The target is a response regulator from Mucilaginibacter, shown here possibly as a single domain of the full protein.

Target sequence: MKRILVIDDDEDLLEIFSLIFKDAGYNIVTSNHSETAQQIVEIGPDLVILDIRIAGSPQNGGEICSAIKQKFRDAPIPVLLISGETNISDIAFGCGADGFIKKPFDIDSLLTEIKHYFK

Starting binder, a 66-residue minibinder: QNFREYLEEADGEKDTAELRRYIRMLTNYLVGKKEGKADPEDFSEALKVVKKLLRRRRAYRERKRQ

Predicted structure:
């Protein structure tokens, strides 16, 4: 069973992802605050999804992505950003994310996209 | 039991279409919330529908496995 970690301070988004991913057969872990790279190691996710807040640009998403990439250099974990912003591709490039998901998203498209990152 | 499982399987396509529609509504709400345009009552109603649809899918899967 694949484990997905979703990090975002929006509890509504966390509830939506929990519903979707549990129904699809994933082990979902949610966090409403920033996690250190060490905490992420302890969780042991196969995929990390980070929602980047738009108001004032939530720098914690980029910092978390960069920290994950540094911590897991020898055994990389895929990191996807999720946002409603049109500049999400630039943000993903800047922090080393493996990809991104735009809001609003379709459930089938979301589930198909994340499968690409599992082995 | 087989015929009833068949009937619930046939209805699953309609539930999937509705689930897709309401998930899109929920994600639109999240975008509108950041812009101060979202109605929390709309989110609550859509979420109730999603939970109902997901509960029905889970019940269907459990019966099919038996």
């Amino acid at each position: 069973m694949k484990r997905i970690l979703v990090i975002d301070d929006d509890e509504d988004l966390l509830e939506i992802f929990s519903l979707i991913f549990k129904d699809a057969g994933y082990n979902i872990v949610t966090s409403n605050h920033s996690e250190t790279a060490q905490q992420i190691v302890e969780i042991g996710p196969d995929l990390v999804i980070l929602d980047i807040r738009i108001a004032g640009s939530p720098q914690n998403g980029g910092e978390i992505c960069s920290a994950i990439k540094q911590k897991f250099r020898d055994a990389p974990i895929p990191v996807l950003l999720i946002s409603g912003e049109t500049n999400i591709s630039d943000i993903a490039f800047g922090c080393g994310a493996d990809g991104f998901i735009k809001k609003p998203f379709d459930i089938d498209s979301l589930l198909t996209e994340i499968k690409h990152y599992f082995k | 039991q087989n015929f009833r499982e068949y009937l619930e399987e046939a209805d699953g396509e309609k539930d999937t279409a509705e689930l897709r529609r309401y998930i899109r509504m929920l994600t639109n709400y999240l975008v509108g919330k950041k812009e101060g345009k979202a109605d929390p009552e709309d989110f609550s109603e859509a979420l109730k529908v999603v939970k109902k649809l997901l509960r029905r899918r889970r019940a269907y899967r459990e019966r099919k496995r038996q």

All structures, contacts and effects below were computed from models and their interfaces; nothing was measured in an experiment.

### Variant 1: R24->Y

The first variant replaced R24, in the binder's helix 1, with tyrosine. The mutation is computed to be favorable against the starting design, so it was kept and became the current lead. R24 had rested on the target's P104 without pairing with any acid. Y24 kept that contact and added the target's F105, while the binder's L30 also picked up the target's K103. A likely reason is that an aromatic ring suits a proline and a phenylalanine better than a charged chain does.

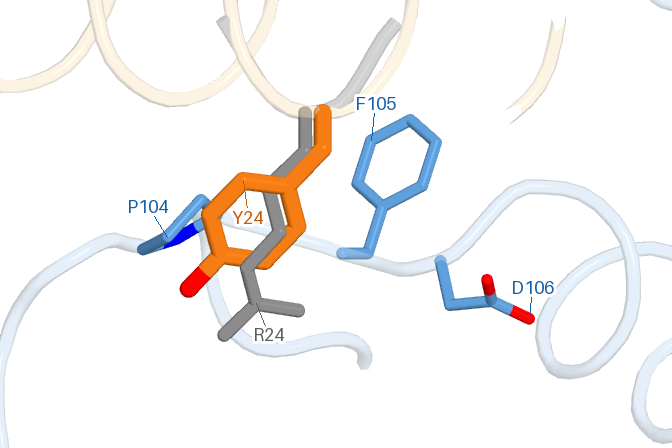
Close-up of R24->Y, with the old side chain in gray, the new one in orange and the target's P104, F105 and D106 in blue. The close-ups each come from a single predicted structure, whose polar contacts are dashed; the discussion ignores those that don't recur across predictions.

### Variant 2: K33->R

Here the binder's K33, near the end of helix 1, became arginine. This mutation is disfavored by the calculation, and the current lead stayed as it was. The charge was preserved: lysine and arginine both formed salt bridges with the target's D10 and D12. What changed was nearby, where the binder's L30 lost its contacts with the target's I16 and K103. The larger arginine may have disturbed that packing, giving up nonpolar contact without gaining a new charge pair.

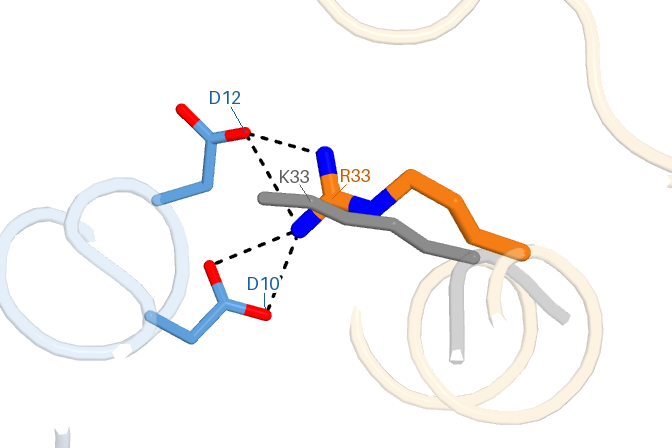
Close-up of K33->R beside the target's D10 and D12.

### Variant 3: T27->V

T27 sits mid-helix 1, and this variant made it valine, a side chain of similar size but without the hydroxyl. The mutation is predicted to be strongly deleterious, so it was not carried forward. In the current lead, T27 touched the target's P104 and F105 and its side chain hydrogen-bonded to the backbone of F105. Valine cannot make that bond, which may be part of the cost. The model did not settle on a reliable placement for the variant, so its new contacts cannot be compared.

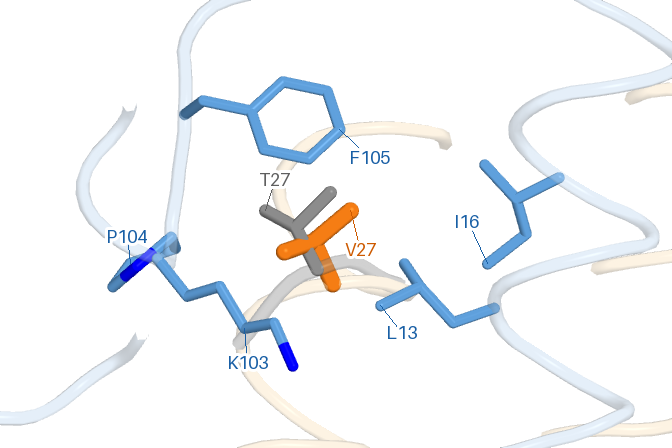
Close-up of T27->V with the target's L13, I16, K103, P104 and F105.

### Variant 4: Y24->I and L30->M

This variant changed two helix 1 residues together, Y24 to isoleucine and L30 to methionine. The pair comes out far behind in the prediction, and the current lead was retained. Y24 had covered the target's P104 and F105, while L30 had packed against the target's D12, L13, I16 and K103. Isoleucine gives up the aromatic ring, a plausible source of loss, but the two mutations were never separated here. The modelled complex was also too uncertain to show where either new side chain would go.

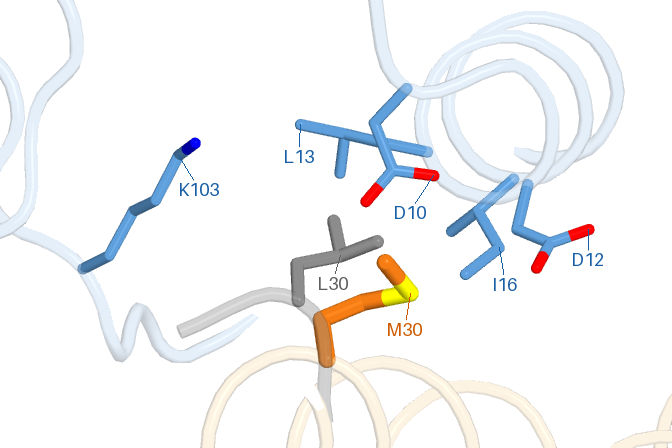
Close-up of L30->M with the target's D10, D12, L13, I16 and K103.

### Variant 5: Y22->A

Y22 is also in helix 1, but it made no lasting contact with the target. Cutting it back to alanine is nonetheless predicted to be severely deleterious, and the mutation was dropped. The contacts do not explain this, since there were none to lose. One inference is that the large aromatic side chain helps hold the binder's own helices together, which would make its removal costly from a distance. In keeping with that, the model no longer gave a dependable arrangement of the complex.

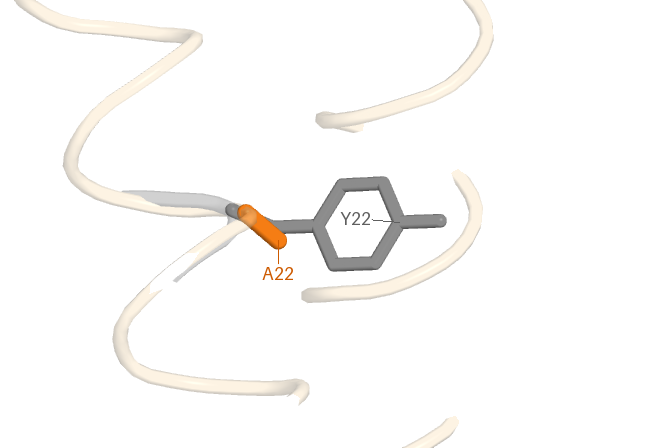
Close-up of Y22->A, where no target residue is close enough to be drawn.

### Variant 6: F43->M

Moving to helix 2, this variant swapped the binder's F43 for methionine. Computed binding goes down, so phenylalanine remained in the current lead. F43 had packed against the target's D12 and I16. Methionine is still nonpolar, but it is flexible and has no ring, so it may fill the same space less well. That is only an inference, because the variant's interface was not predicted with enough confidence to list its contacts.

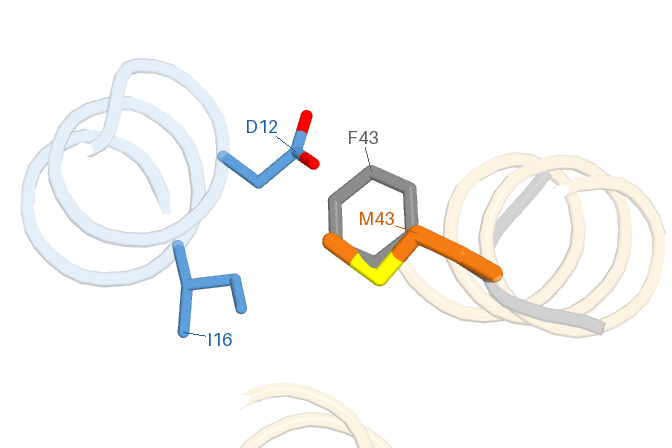
Close-up of F43->M with the target's D12 and I16.

### Variant 7: K51->R and L54->F

Two helix 2 residues changed at once, K51 to arginine and L54 to phenylalanine. The combination is favored by the calculation and became the current lead. R51 kept the salt bridge to the target's E15 but lost K51's contact with L19. F54 held on to L54's contacts with the target's L19 and D23 and added I20 and I107. The larger aromatic side chain probably helps by covering more of this nonpolar patch, though the pair was not split, so neither mutation can claim the gain.

There were trade-offs in helix 1. The binder's I23 gained the target's F105 and R20 shifted its packing from D106 to D108, while L30 lost I16 and K103.

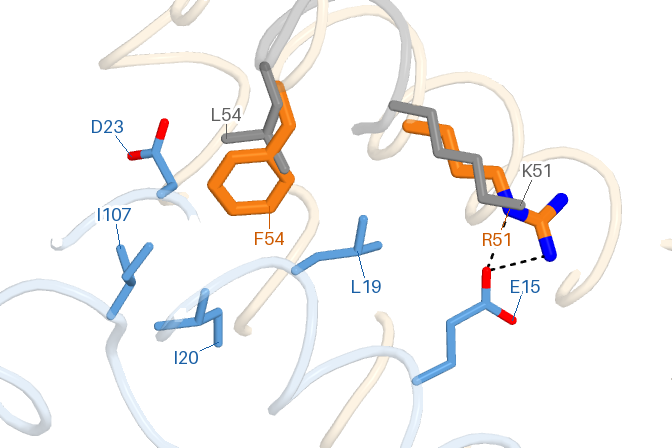
Close-up of L54->F and K51->R with the target's E15, L19, I20, D23 and I107.

### Variant 8: R20->H, Y24->F and R57->K

This triple variant altered R20 and Y24 in helix 1 and R57 in helix 2. The set is computed to be unfavorable, and the current lead was unchanged. H20 still packed against the target's I107 and D108, but both of R20's salt bridges, to D106 and D108, were gone. F24 kept P104 and lost F105. K57 preserved the salt bridge to D23 and packed on it as well, while the binder's F54 lost I107. Histidine's weaker positive charge is a reasonable suspect, but the three mutations cannot be ranked from this result.

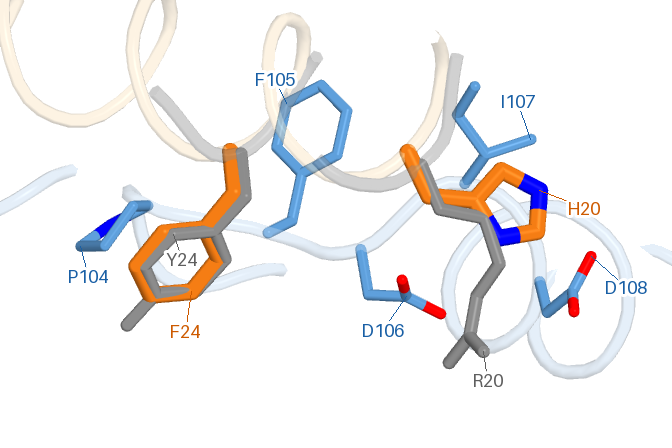
Close-up of R20->H and Y24->F with the target's P104, F105, D106, I107 and D108.

### Variant 9: L30->Y

The binder's L30, in helix 1, was packed against the target's L13 when this variant turned it into tyrosine. The mutation comes out behind in the prediction, and leucine stayed. On paper Y30 did more: it hydrogen-bonded to the target's D8 and D51 and touched D10, L13 and K103. The binder's L47 also gained D12 and I16. Against that, F43 lost I16 and F54 lost I107. A bulkier, more polar side chain may have cost more in nonpolar packing than its new bonds returned, although the contact list alone does not prove it.

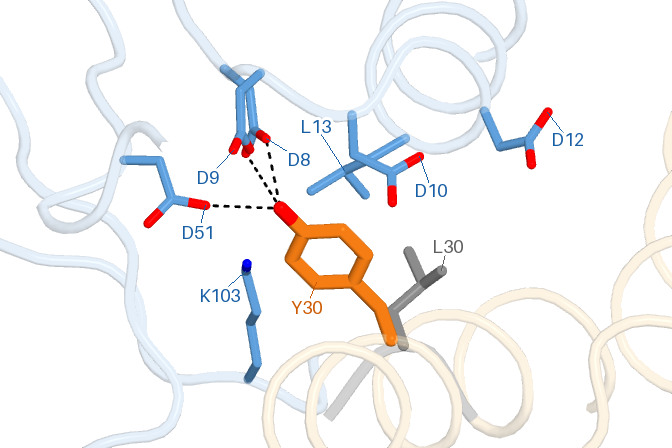
Close-up of L30->Y with the target's D8, D9, D10, D12, L13, D51 and K103.

### Variant 10: K33->R

This is the same mutation as in variant 2, now made on a current lead that carries R51 and F54. This time it is predicted to be beneficial, and R33 entered the current lead. The salt bridges to the target's D10 and D12 were again the same before and after. In variant 2, the binder's L30 had lost its contacts with I16 and K103; here those contacts were already absent, so that penalty could not recur. This may explain the reversal, but the contacts do not show what produced the gain itself.

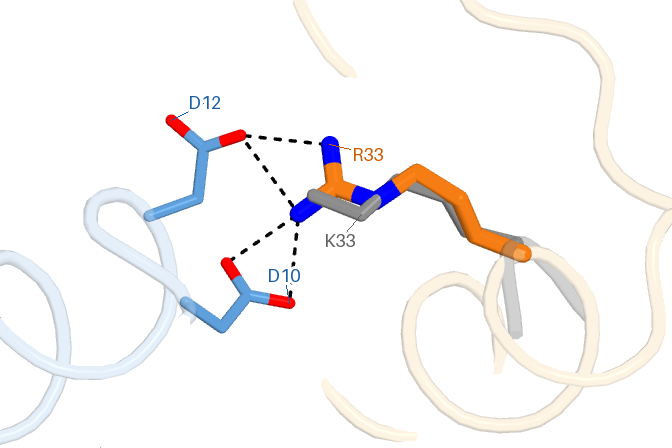
Close-up of K33->R with the target's D10 and D12, on the updated lead.

### Variant 11: Y24->L and L26->F

Two helix 1 positions changed together, Y24 to leucine and L26 to phenylalanine. The pair is strongly disfavored by the calculation, leaving the current lead in place. Y24 had packed on the target's P104 and F105, and L26 on its I16. Leucine removes the aromatic ring from position 24, as isoleucine did in variant 4, and that loss may matter again. The larger F26 could equally be at fault. No trustworthy placement came out of the model to decide between them.

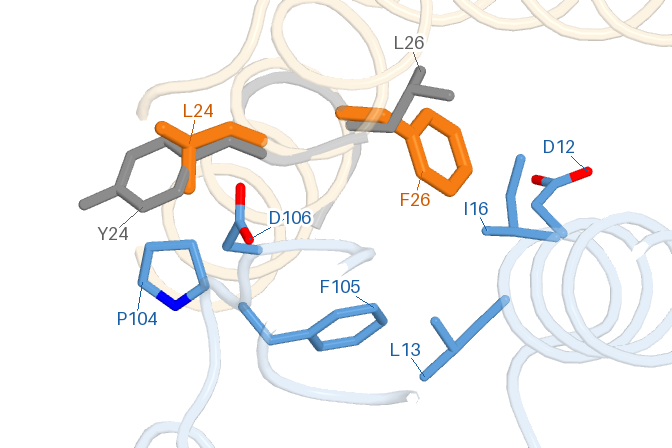
Close-up of Y24->L and L26->F with the target's D12, L13, I16, P104, F105 and D106.

### Variant 12: V31->E

V31, in helix 1, touched the target's K103, and this variant replaced it with glutamate. The mutation is predicted to be deleterious and was not kept. That may surprise, because E31 stayed against K103 and formed a salt bridge with it. The gained charge pair evidently did not decide the prediction. A possible reason is that a nonpolar side chain suits this spot better than one that must give up water to pack there.

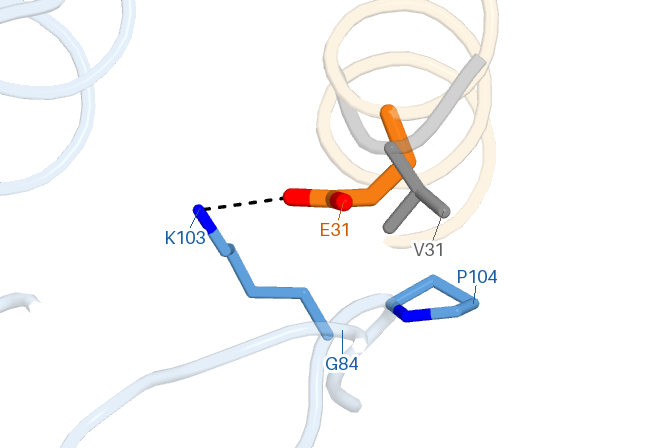
Close-up of V31->E with the target's G84, K103 and P104.

### Variant 13: A10->L, T27->V and K48->E

This variant combined A10->L and T27->V in helix 1 with K48->E in helix 2. Computed binding goes up, and all three mutations joined the current lead. Neither position 10 nor position 48 had a steady target contact before or after. V27 lost T27's hydrogen bond to the backbone of F105, but it packed on the target's L13 and K103 as well as P104 and F105. That wider nonpolar contact may have helped.

Elsewhere, the binder's K34 gained a salt bridge to D9 and a side-chain hydrogen bond to the backbone of R53. L47 exchanged E15 for I16, and I23 lost F105. T27->V had been strongly unfavorable alone in variant 3, so its value appears to depend on the surrounding design, and the gain belongs to the group.

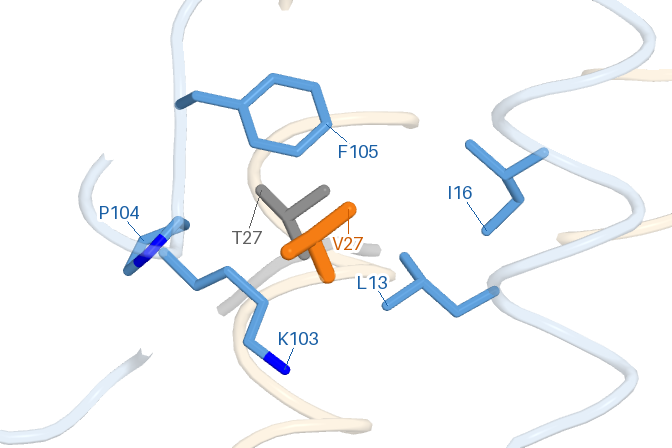
Close-up of T27->V with the target's L13, I16, K103, P104 and F105, on the updated lead.

### Variant 14: I23->V, V31->E and A38->V

I23 and V31 lie in helix 1, and A38 in the loop between the helices. Changed together to valine, glutamate and valine, they come out far behind in the prediction, so the current lead held. V23 kept the target's I107 but lost I20, as expected of a shorter side chain. E31 gained a salt bridge to K103 and lost G84. Position 38 touched nothing either way. The binder's K34 also lost its salt bridges to D8 and D9 and its hydrogen bond to the backbone of R53, while R20 gained packing on D108. The separate contributions remain unknown.

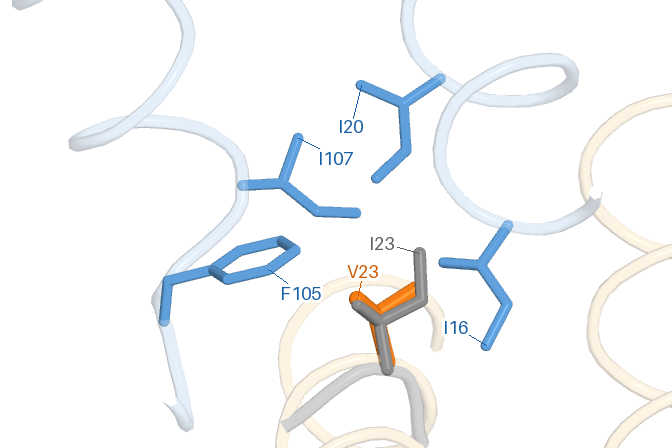
Close-up of I23->V with the target's I16, I20, F105 and I107.

### Variant 15: N28->Q, V31->T and E35->Q

Three helix 1 residues changed here: N28 to glutamine, V31 to threonine and E35 to glutamine. Together they are computed to be highly unfavorable, and none was carried forward. Q28 still packed on the target's P104, and position 35 had no steady contact before or after. T31 made only marginal contact with G84 and K103, where V31 had packed properly. The binder's V27 also lost L13, and L30 lost D10. Trading a nonpolar side chain for a polar one at position 31 may have contributed, but the modest contact losses do not fully explain so large a drop.

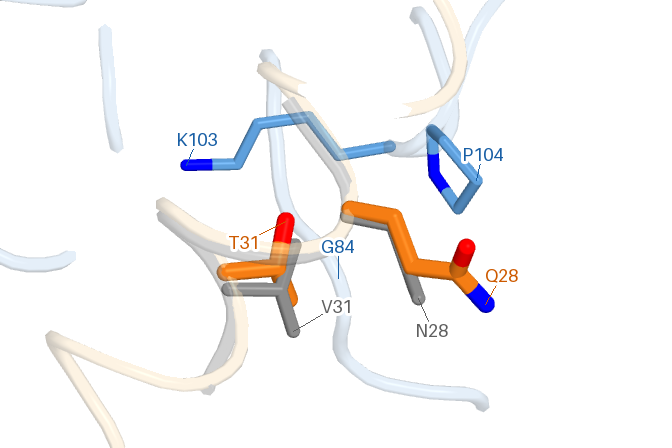
Close-up of V31->T and N28->Q with the target's G84, K103 and P104.

### Variant 16: I23->V, V31->E and L47->M

This variant again paired I23->V with V31->E in helix 1, now alongside L47->M in helix 2. The set is predicted to be deleterious, and the current lead was kept. V23 once more lost the target's I20. E31 paired with K103 but lost G84 and sat close to the like-charged D51, a probable source of repulsion. M47 kept I16 and added E15, so its contacts show no obvious fault. The binder's K34 lost its side-chain hydrogen bond to the backbone of R53.

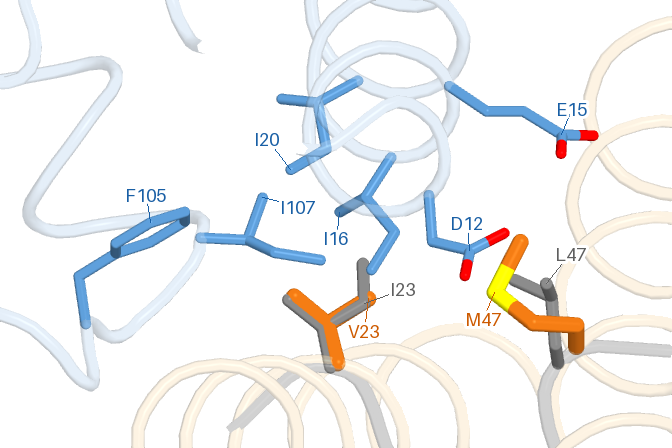
Close-up of I23->V and L47->M with the target's D12, E15, I16, I20, F105 and I107.

### Variant 17: R33->K, K34->D and R61->Y

The last variant changed R33 and K34 in helix 1 and R61 in helix 2. The trio is heavily disfavored by the calculation, and the current lead stood. R33 had salt bridges to the target's D10 and D12, K34 to D8, D9 and D51, and R61 to D23. K34 was also hydrogen-bonded to R53 through both its side chain and its backbone. Placing an aspartate at position 34, among several target aspartates, would be expected to cause repulsion. R61->Y also removed a positive charge, however, and no dependable pose was available to divide the blame.

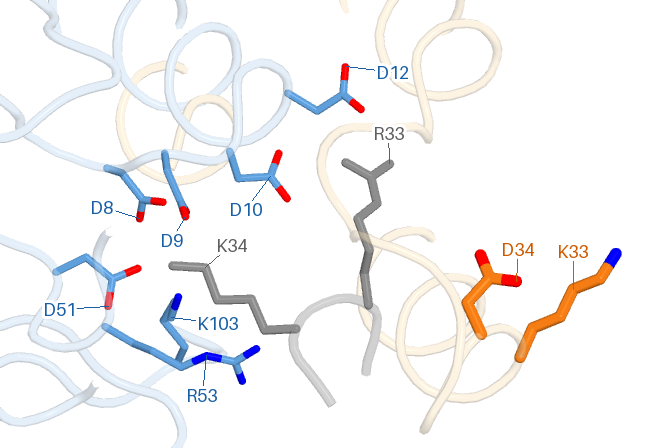
Close-up of K34->D and R33->K, laid onto the earlier design's pose, with the target's D8, D9, D10, D12, D51, R53 and K103.

### The overall best and what this target wants

The best design overall is the one from variant 13, and it is predicted to bind far better than the starting design. It carries A10->L, R24->Y, T27->V, K33->R, K48->E, K51->R and L54->F.

Final binder: QNFREYLEELDGEKDTAELRRYIYMLVNYLVGRKEGKADPEDFSEALEVVRKLFRRRRAYRERKRQ

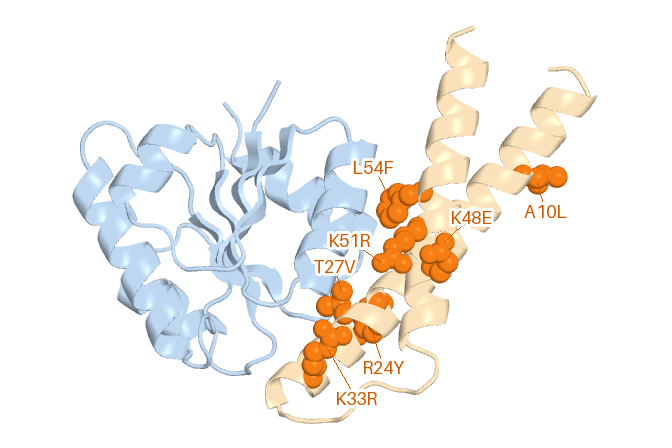
The whole final complex, with the target in pale blue, the binder in pale orange and the side chains that differ from the start as orange spheres.

The predictions favor a binder that joins a nonpolar core to a ring of positive charge. In helix 1, I23, Y24, L26, V27, L30 and V31 cover the target's nonpolar surface and the area around K103, P104 and F105. In helix 2, F43, L47 and F54 extend that cover over I16, L19 and I20. Position 24 looks best as tyrosine, and position 43 favors phenylalanine over methionine. Leucine beat tyrosine at position 30, and valine beat glutamate at position 31, even with a salt bridge on offer. F54 looks promising, but it arrived together with R51.

Around that core, the target's many acids call for basic side chains: R20, R33, K34, R51, R57 and R61 all form salt bridges in the final model. Lysine or arginine can make the pairs at position 33, with the preference depending on the rest of the design. Avoid placing an acid near D8, D9 and D51, and be wary of shortening I23, although both warnings rest partly on combined mutations. Position 27 should be judged in context, since valine failed alone and later succeeded in company. Finally, leave Y22 alone: the predictions penalize its loss heavily even though it never touches the target.